# Side-chain preferences of a minibinder against RlpA

A phenylalanine on a helix of the target, the gammaproteobacterial endolytic peptidoglycan transglycosylase RlpA, offers its aromatic ring to an 88-residue helical minibinder. All structures and binding outcomes described here are computed rather than measured.

Target sequence: MKKLIILMTYAGSLVFTGLPSVALAEETGIAAYYSNVFQGRKTACGDRYDKDALTAAHNTYPCGTQVRVTNLENNRSVIVTVNDRGPSTPGRIIDLSHRAAQELGYLKKGLARVKVEAVSSPEEKP

Starting binder: MEEIEKLVKELEEAAEKGEMEFSDLEAAVELMREEKKREDLTEEEREELKRLFKKMKKILKKVIKKEEDPLFKWSLKQQLKLLKKAEK

Backbone model:
């Protein structure tokens, strides 16, 4: 059970002073995905965006971090590697590669409500 | 410039058909914001970019008006704000 890391990042006025420390291992928010026009564009982590790779942009996970992204609307999930920074839009927590969005089933809709959680074992790869 | 012009044209057509992809709209806005920042734009390129900004605002306003999903409508409005800010 991984609860609530998000509460630490934005709930300064809602902090429960008597609660145990909350680790941000999981967050929920809106995912989008890269347009194919960005194919081959250099990412912030030094990679080049590849629409067919399972990758993501995230603002705080270190480059190379693997995260599990679950589409809360259909419960499909995928493991992606963080290789870029962004998004900067409020409420938007992750941008996925085209392939990752395809596997989660939201290409047509373009956005999805997702859960993002760090993969706890480096040996658990997608 | 040619990539941006092509994308905006495709977005205009897709918006009229109700087939527009949000990711391509965001890409167009991002690419136009970056292009506007270039210091090596010719006068011709600057005029073309102005025309593309006007067209893209029109597309966004039309799509926002038709969008019924509050999340998508809000996301589209954020793109319009970014576009207007970059135009200035």
């Amino acid at each position: 059970m991984k609860k609530l890391i998000i509460l630490m990042t934005y709930a300064g006025s809602l902090v429960f002073t008597g609660l145990p420390s909350v680790a941000l291992a999981e967050e929920t928010g809106i995912a989008a995905y890269y347009s194919n026009v960005f194919q081959g564009r250099k990412t912030a982590c030094g990679d080049r965006y590849d629409k067919d790779a399972l990758t993501a942009a995230h603002n705080t996970y270190p480059c190379g971090t693997q995260v599990r992204v679950t589409n809360l609307e259909n419960n499909r999930s995928v493991i992606v590697t963080v290789n870029d920074r962004g998004p900067s839009t409020p409420g938007r927590i992750i941008d996925l590669s085209h392939r990752a969005a395809q596997e989660l089933g939201y290409l047509k809709k373009g956005l999805a409500r997702v859960k993002v959680e760090a993969v706890s074992s480096p040996e658990e790869k997608p | 410039m040619e990539e941006i012009e092509k994308l905006v044209k495709e977005l205009e057509e897709a918006a009229e058909k109700g087939e527009m992809e949000f990711s391509d709209l965001e890409a167009a806005v991002e690419l136009m914001r970056e292009e506007k920042k270039r210091e090596d734009l010719t006068e011709e390129e600057r005029e073309e970019l102005k025309r593309l900004f006007k067209k893209m605002k029109k597309i966004l306003k039309k799509v926002i008006k038709k969008e019924e999903d509050p999340l998508f409508k809000w996301s589209l409005k954020q793109q319009l704000k970014l576009l207007k800010k970059a135009e200035k």

In the starting model, this ring, Phe38, meets Ala27, Glu30 and Leu31 of binder helix 2, while binder helix 4 lies against target Ile30, Thr89, Pro90, Lys109 and Leu111. Each variant is built on and compared with the working design, the best so far. All mutations are in the binder.

## 1. A27M

With A27M, the predicted association with the target seems to deteriorate. Ala27 in helix 2 rests against target Phe38, and with methionine the binder cannot be placed reliably. The longer side chain may not fit beside the ring. The starting binder remains the working design.

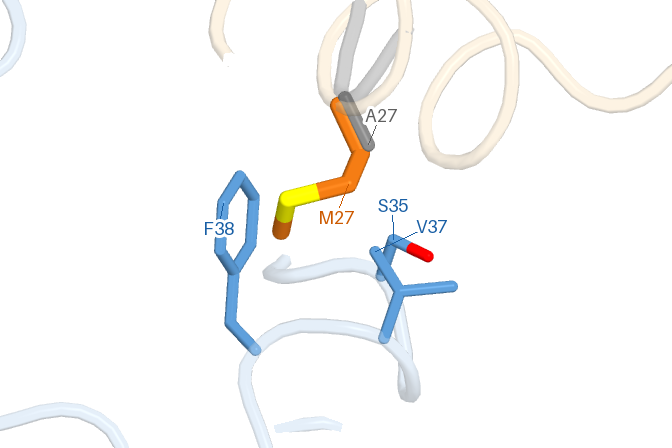
A27M near target Ser35, Val37 and Phe38, laid onto the earlier pose, with the old side chain gray, the new one orange and target residues blue. These views use one predicted model apiece and draw its polar contacts as dashes; only those that persist from model to model count as bonds in the text.

## 2. E3W/A27K

With E3W/A27K, computed binding comes out weaker than for the working design. Glu3 in helix 1 only grazes target Val37, and the variant's placement is again uncertain. Lysine, like methionine, may crowd target Phe38, although Trp3 could also contribute. Both mutations are dropped.

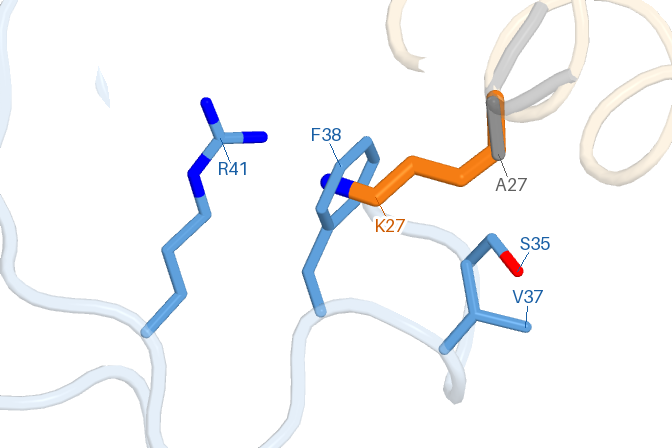
A27K near target Ser35, Val37, Phe38 and Arg41, laid onto the earlier pose.

## 3. F22V

Provided F22V is present, the binder's hold is expected to tighten. Phe22 in helix 2 lies against target Leu111, whereas valine merely brushes target Lys109 and Gly110. Removing the ring may let neighboring segments settle: binder Glu67 gains a salt bridge to Lys109, Ser75 a hydrogen bond to target Arg92, and Phe72 a contact with target Ala112. The gain comes despite lost contacts with target Phe38, Arg41 and Thr89. F22V enters the working design.

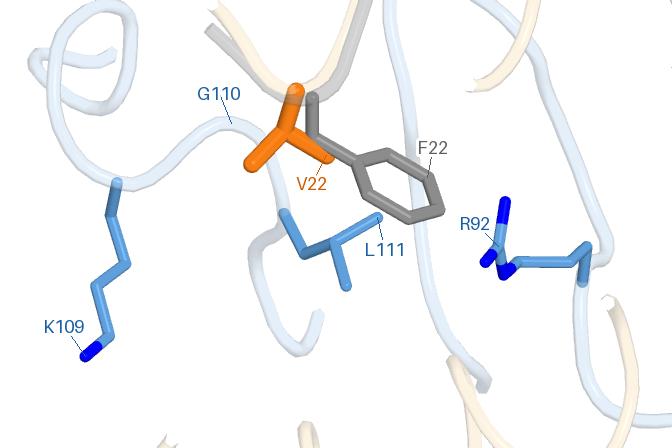
F22V with target Arg92, Lys109, Gly110 and Leu111.

## 4. R33Q/F72K/Q79L

With R33Q/F72K/Q79L, the modelled association seems to worsen. Phe72 in helix 4 covers target Lys109, Leu111 and Ala112. Lysine keeps Leu111 and hydrogen-bonds to the Lys109 backbone, but gives up Ala112, and binder Glu67 loses its salt bridge. A cation plausibly suits this surface less well than a ring. Leu79 also retains little of the glutamine's contact with target Thr89, while position 33 stays marginal to target Ser88. The variant is set aside.

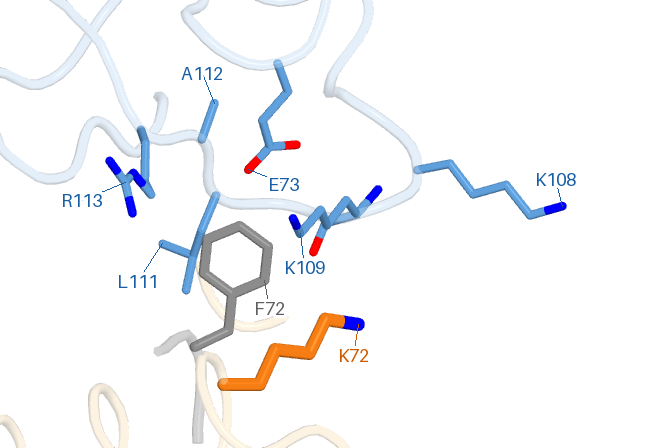
F72K with target Glu73, Lys108, Lys109, Leu111, Ala112 and Arg113.

## 5. E10K/L71E

With E10K/L71E, predicted binding comes out stronger than for the working design. Leu71 in helix 4 contacts target Ile30 and Arg113. Glutamate preserves both contacts and adds a salt bridge to the arginine. This is the likelier source of the gain, since position 10 in helix 1 has no lasting target contact before or after, but neither mutation is tested alone. Both are carried forward.

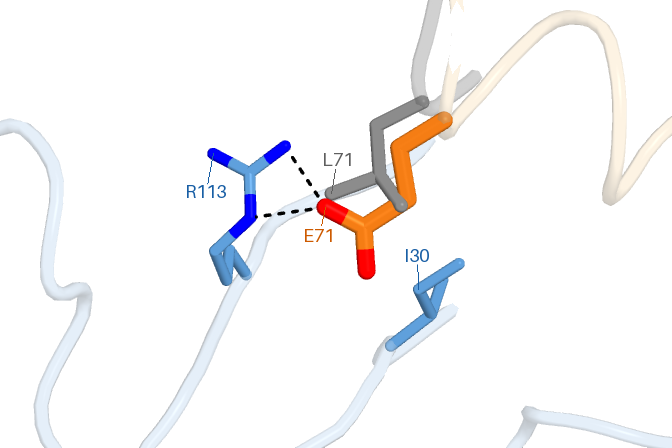
L71E with target Ile30 and Arg113.

## 6. E67D/W74F

When E67D/W74F is present, the binder's hold is predicted to loosen sharply. Glu67, in a binder loop, pairs with target Lys109, and Trp74 in helix 4 lies over target Pro90 and Gly91. Neither replacement maintains a target contact. Both keep the original chemical character but are smaller, which suggests that reach matters. The working design is unchanged.

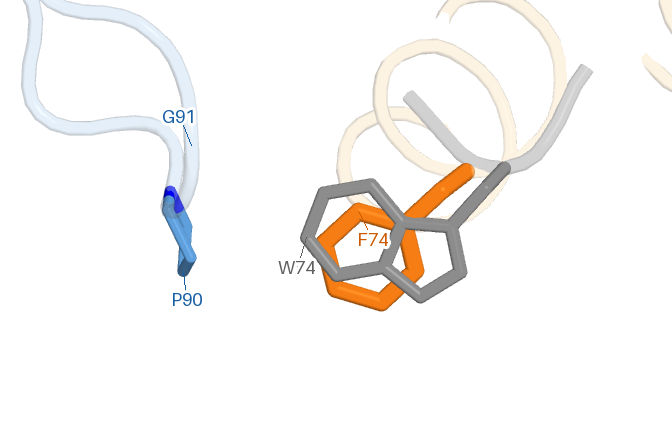
W74F with target Pro90 and Gly91.

## 7. L31T

With L31T, the computed association seems to deteriorate greatly. Leu31 in helix 2 leans on target Phe38, whereas the shorter, more polar threonine makes no persistent contact. The binder shifts, separating its Ala27 from Phe38, Asp69 from target Arg113 and Glu71 from target Ile30. Leucine therefore appears to anchor the wider interface, and it is retained.

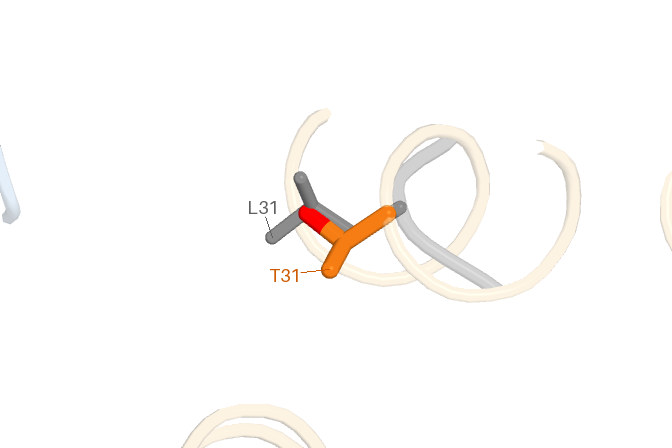
L31T with the old binder laid onto the new pose and no target residue close enough to draw.

## 8. L7W/E71Q

With L7W/E71Q, modelled binding comes out much weaker than for the working design. Gln71 still contacts target Ile30 and Arg113, but a hydrogen bond replaces the salt bridge. In helix 1, Trp7 engages target Val37 more fully than leucine does, while binder Gln79 leaves target Thr89. The lost charge pairing is a plausible cause, although the bulky tryptophan may share responsibility. Neither mutation is kept.

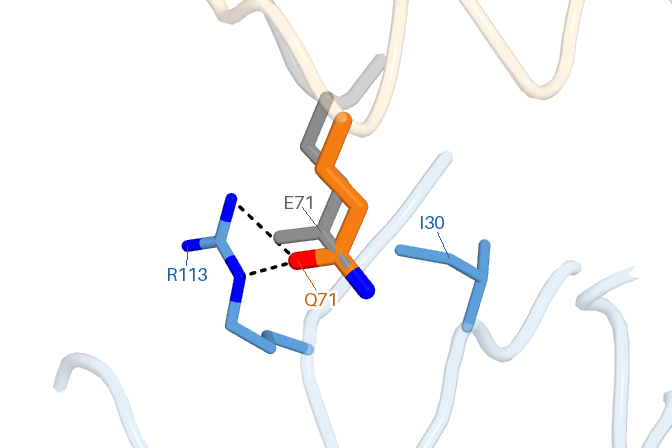
E71Q with target Ile30 and Arg113.

## 9. E21M/D69E/S75M

Provided E21M/D69E/S75M is present, the binder's hold is expected to slacken considerably. In the working design, loop residue Glu21 skims target Tyr33, loop residue Asp69 pairs with target Arg113, and Ser75 in helix 4 hydrogen-bonds to target Arg92. The variant has no dependable placement, so its contacts cannot identify the cause, though methionine cannot reproduce the hydroxyl's bond. The variant is discarded.

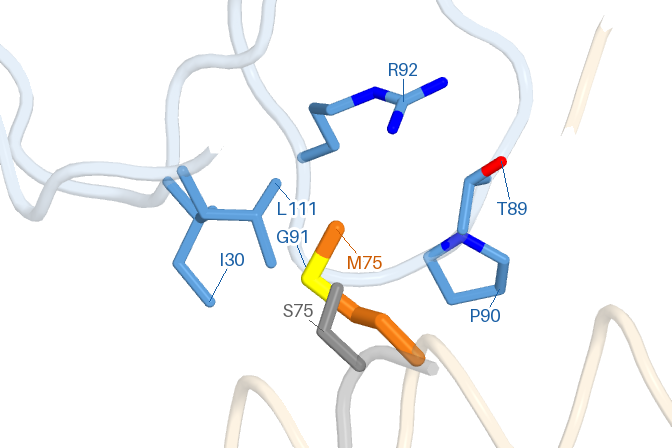
S75M with target Ile30, Thr89, Pro90, Gly91, Arg92 and Leu111.

## 10. R33N/L76I

With R33N/L76I, the predicted association seems to decline. Leu76 in helix 4 touches target Leu111, but isoleucine does not, perhaps because it branches closer to the backbone. Asn33 in helix 2 loses the arginine's faint contact with target Ser88. Binder Glu67 and Leu82 also disengage from target Lys109 and Thr89, respectively. The working design stands.

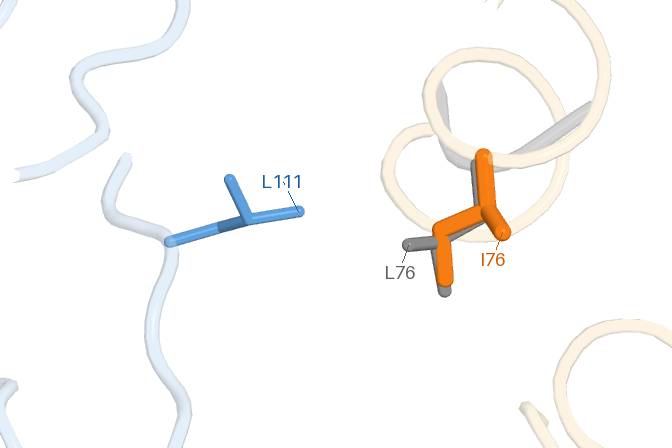
L76I with target Leu111.

## 11. V22F

With V22F, computed binding comes out weaker than for the working design. Val22 by now contacts target Leu111, and the restored phenylalanine reaches target Gly110 as well. However, the binder moves, breaking the salt bridges of its Glu67 and Asp69 and bringing its Glu26 near the like-charged target Asp95. As variant 3 suggests, the ring seems to cost more elsewhere than it gains locally. Valine stays.

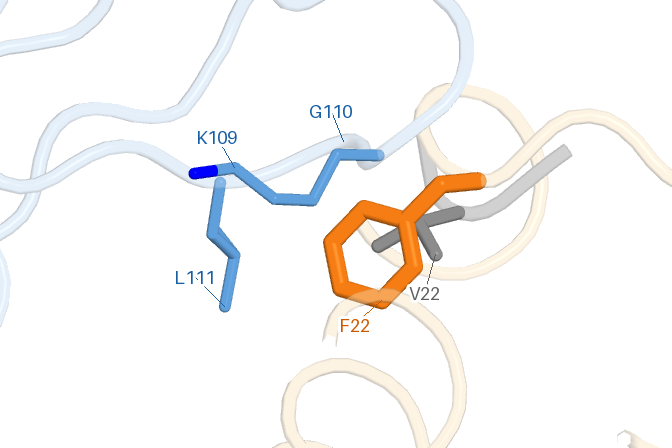
V22F with target Lys109, Gly110 and Leu111.

## 12. F72D/S75L/L76D

When F72D/S75L/L76D is present, the binder's hold is predicted to loosen markedly. Asp72 keeps only target Leu111 among the ring's partners, and Asp76 loses contact with that leucine. Leu75 exchanges the hydrogen bond to target Arg92 for contacts with target Ile30 and Gly91. Binder Glu67 again loses its salt bridge. Carboxylates beside a hydrophobic residue are probably unfavorable, but the individual effects cannot be separated. None is adopted.

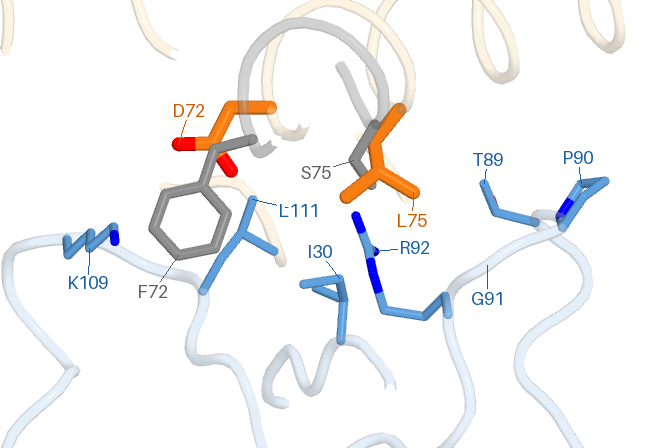
S75L and F72D with target Ile30, Thr89, Pro90, Gly91, Arg92, Lys109 and Leu111.

## 13. E26D/E30Q/K88Q

With E26D/E30Q/K88Q, the modelled association seems to improve greatly. In helix 2, Asp26 keeps the salt bridge to target Arg92 with a shorter side chain, which may fix the pair more firmly. Gln30 remains peripheral to target Phe38 and also brushes target Arg41, while the binder's terminal residue 88 stays free of the target. Binder Arg33 gains a hydrogen bond to target Ser88 and Gln79 a contact with Arg92, although Leu76 leaves target Leu111. These modest changes only partly explain so large a gain, and no single mutation can be credited. All three join the working design.

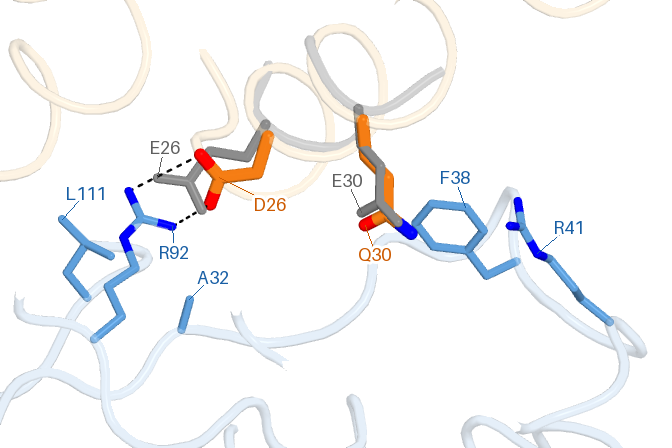
E26D and E30Q with target Ala32, Phe38, Arg41, Arg92 and Leu111.

## 14. S23P/S75Q/L82M

With S23P/S75Q/L82M, predicted binding comes out weaker than for the working design. Pro23 in helix 2 preserves the contacts with target Tyr33 and Ser35, as Met82 in helix 4 does with target Thr89. Gln75 keeps the hydrogen bond to target Arg92, adds one to the target Pro90 backbone, and touches target Ile30 and Leu111. Its bulk may disturb its neighbors, since binder Glu67, Phe72 and Gln79 each lose an interaction. The variant is not retained.

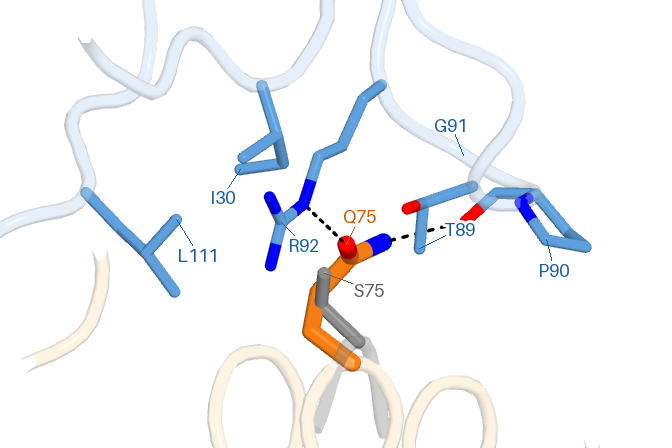
S75Q, in the S23P/S75Q/L82M variant, with target Ile30, Thr89, Pro90, Gly91, Arg92 and Leu111.

## 15. S23P/S75Q

Provided S23P/S75Q is present, the binder's hold is expected to weaken substantially. Pro23 keeps the serine's partners and Gln75 again bonds to target Pro90 and Arg92, but binder Glu34 loses its salt bridge to target Arg41 and Trp74 leaves target Gly91. Comparison with variant 14 suggests that Met82 softens the loss, for reasons the contacts do not reveal. Both serines stay.

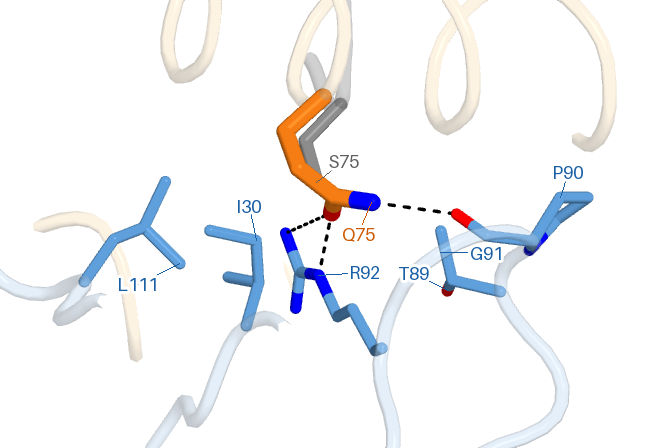
S75Q, in the S23P/S75Q variant, with target Ile30, Thr89, Pro90, Gly91, Arg92 and Leu111.

## 16. S75Q

With S75Q alone, the computed association seems to deteriorate. Glutamine again makes more interactions than serine, yet binder Phe72, Trp74 and Gln79 withdraw from target Ala112, Gly91 and Thr89, respectively. A larger residue here probably keeps helix 4 from seating closely. The steeper decline in variant 15 suggests that Pro23 adds its own cost. Ser75 is kept.

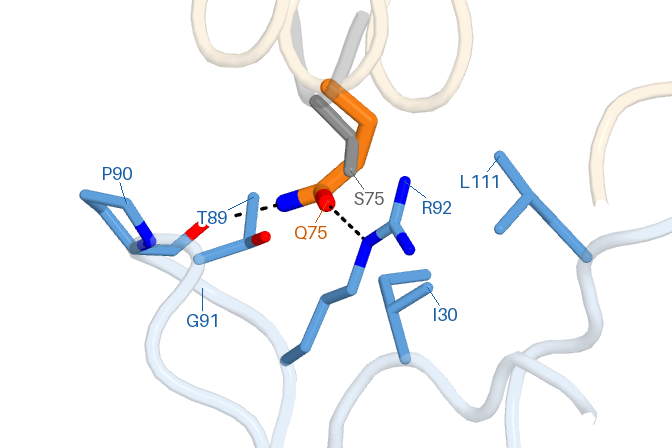
S75Q alone with target Ile30, Thr89, Pro90, Gly91, Arg92 and Leu111.

## 17. V22F/D24N

With V22F/D24N, modelled binding comes out far weaker than for the working design. Asn24 in helix 2 preserves the aspartate's hydrogen bond to target Ser35, and Phe22 again spans target Gly110 and Leu111. The binder shifts, and its Glu34, Glu67 and Asp69 lose their salt bridges. The resemblance to variant 11 implicates the ring, although neutralizing Asp24 may contribute. Both mutations are dropped.

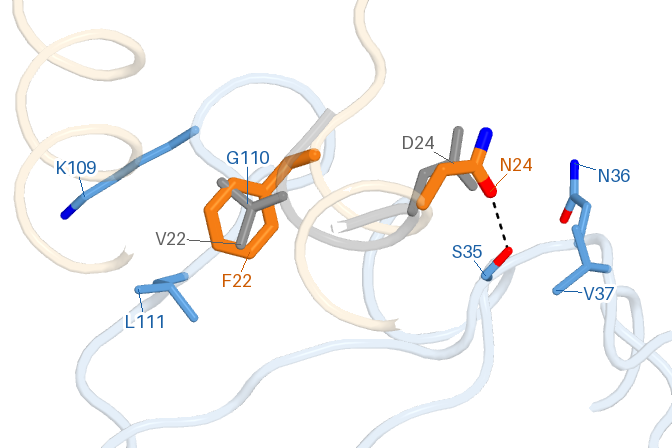
V22F and D24N with target Ser35, Asn36, Val37, Lys109, Gly110 and Leu111.

## What the target asks of a binder

The best design overall is variant 13, which carries E10K/F22V/E26D/E30Q/L71E/K88Q. It has a confidently modelled interface and is predicted to bind much more strongly than the starting binder.

Final binder: MEEIEKLVKKLEEAAEKGEMEVSDLDAAVQLMREEKKREDLTEEEREELKRLFKKMKKILKKVIKKEEDPEFKWSLKQQLKLLKKAEQ

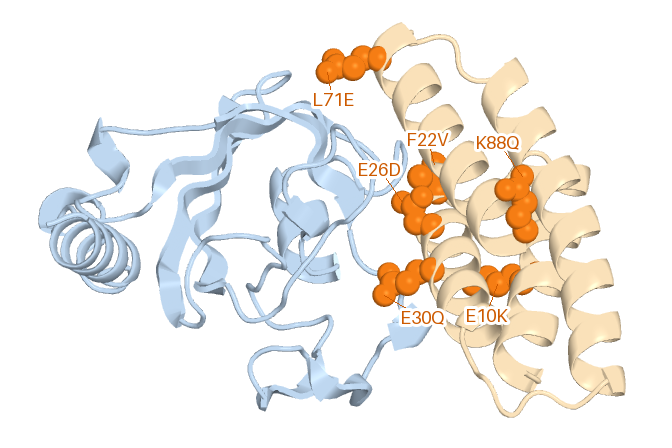
The final complex, with the target pale blue, the binder pale orange and side chains that differ from the start as orange spheres.

The predictions favor hydrophobic contacts of well-matched size: binder Leu31 and the small Ala27 against target Phe38, and the compact Val22 beside target Leu111. Less directly, they support Phe72 across target Lys109, Leu111, Ala112 and Arg113, and Trp74 over target Pro90 and Gly91.

They also favor acidic partners for the target's basic residues: binder Asp26 for Arg92, Glu34 for Arg41, Glu67 for Lys109, and Asp69 and Glu71 for Arg113. Hydrogen bonds complete the modelled interface, from binder Asp24 to target Ser35, Arg33 to Ser88, Gln79 to Thr89 and the small Ser75 to Arg92.

Single mutations argue against added bulk at binder positions 22, 27 and 75 and against a short polar residue at 31. Combined mutations caution against proline at 23, charge at 72, shortening at 67 or 74, and neutralizing 71. Extra contacts at one position are not favored when they displace those of the surrounding interface.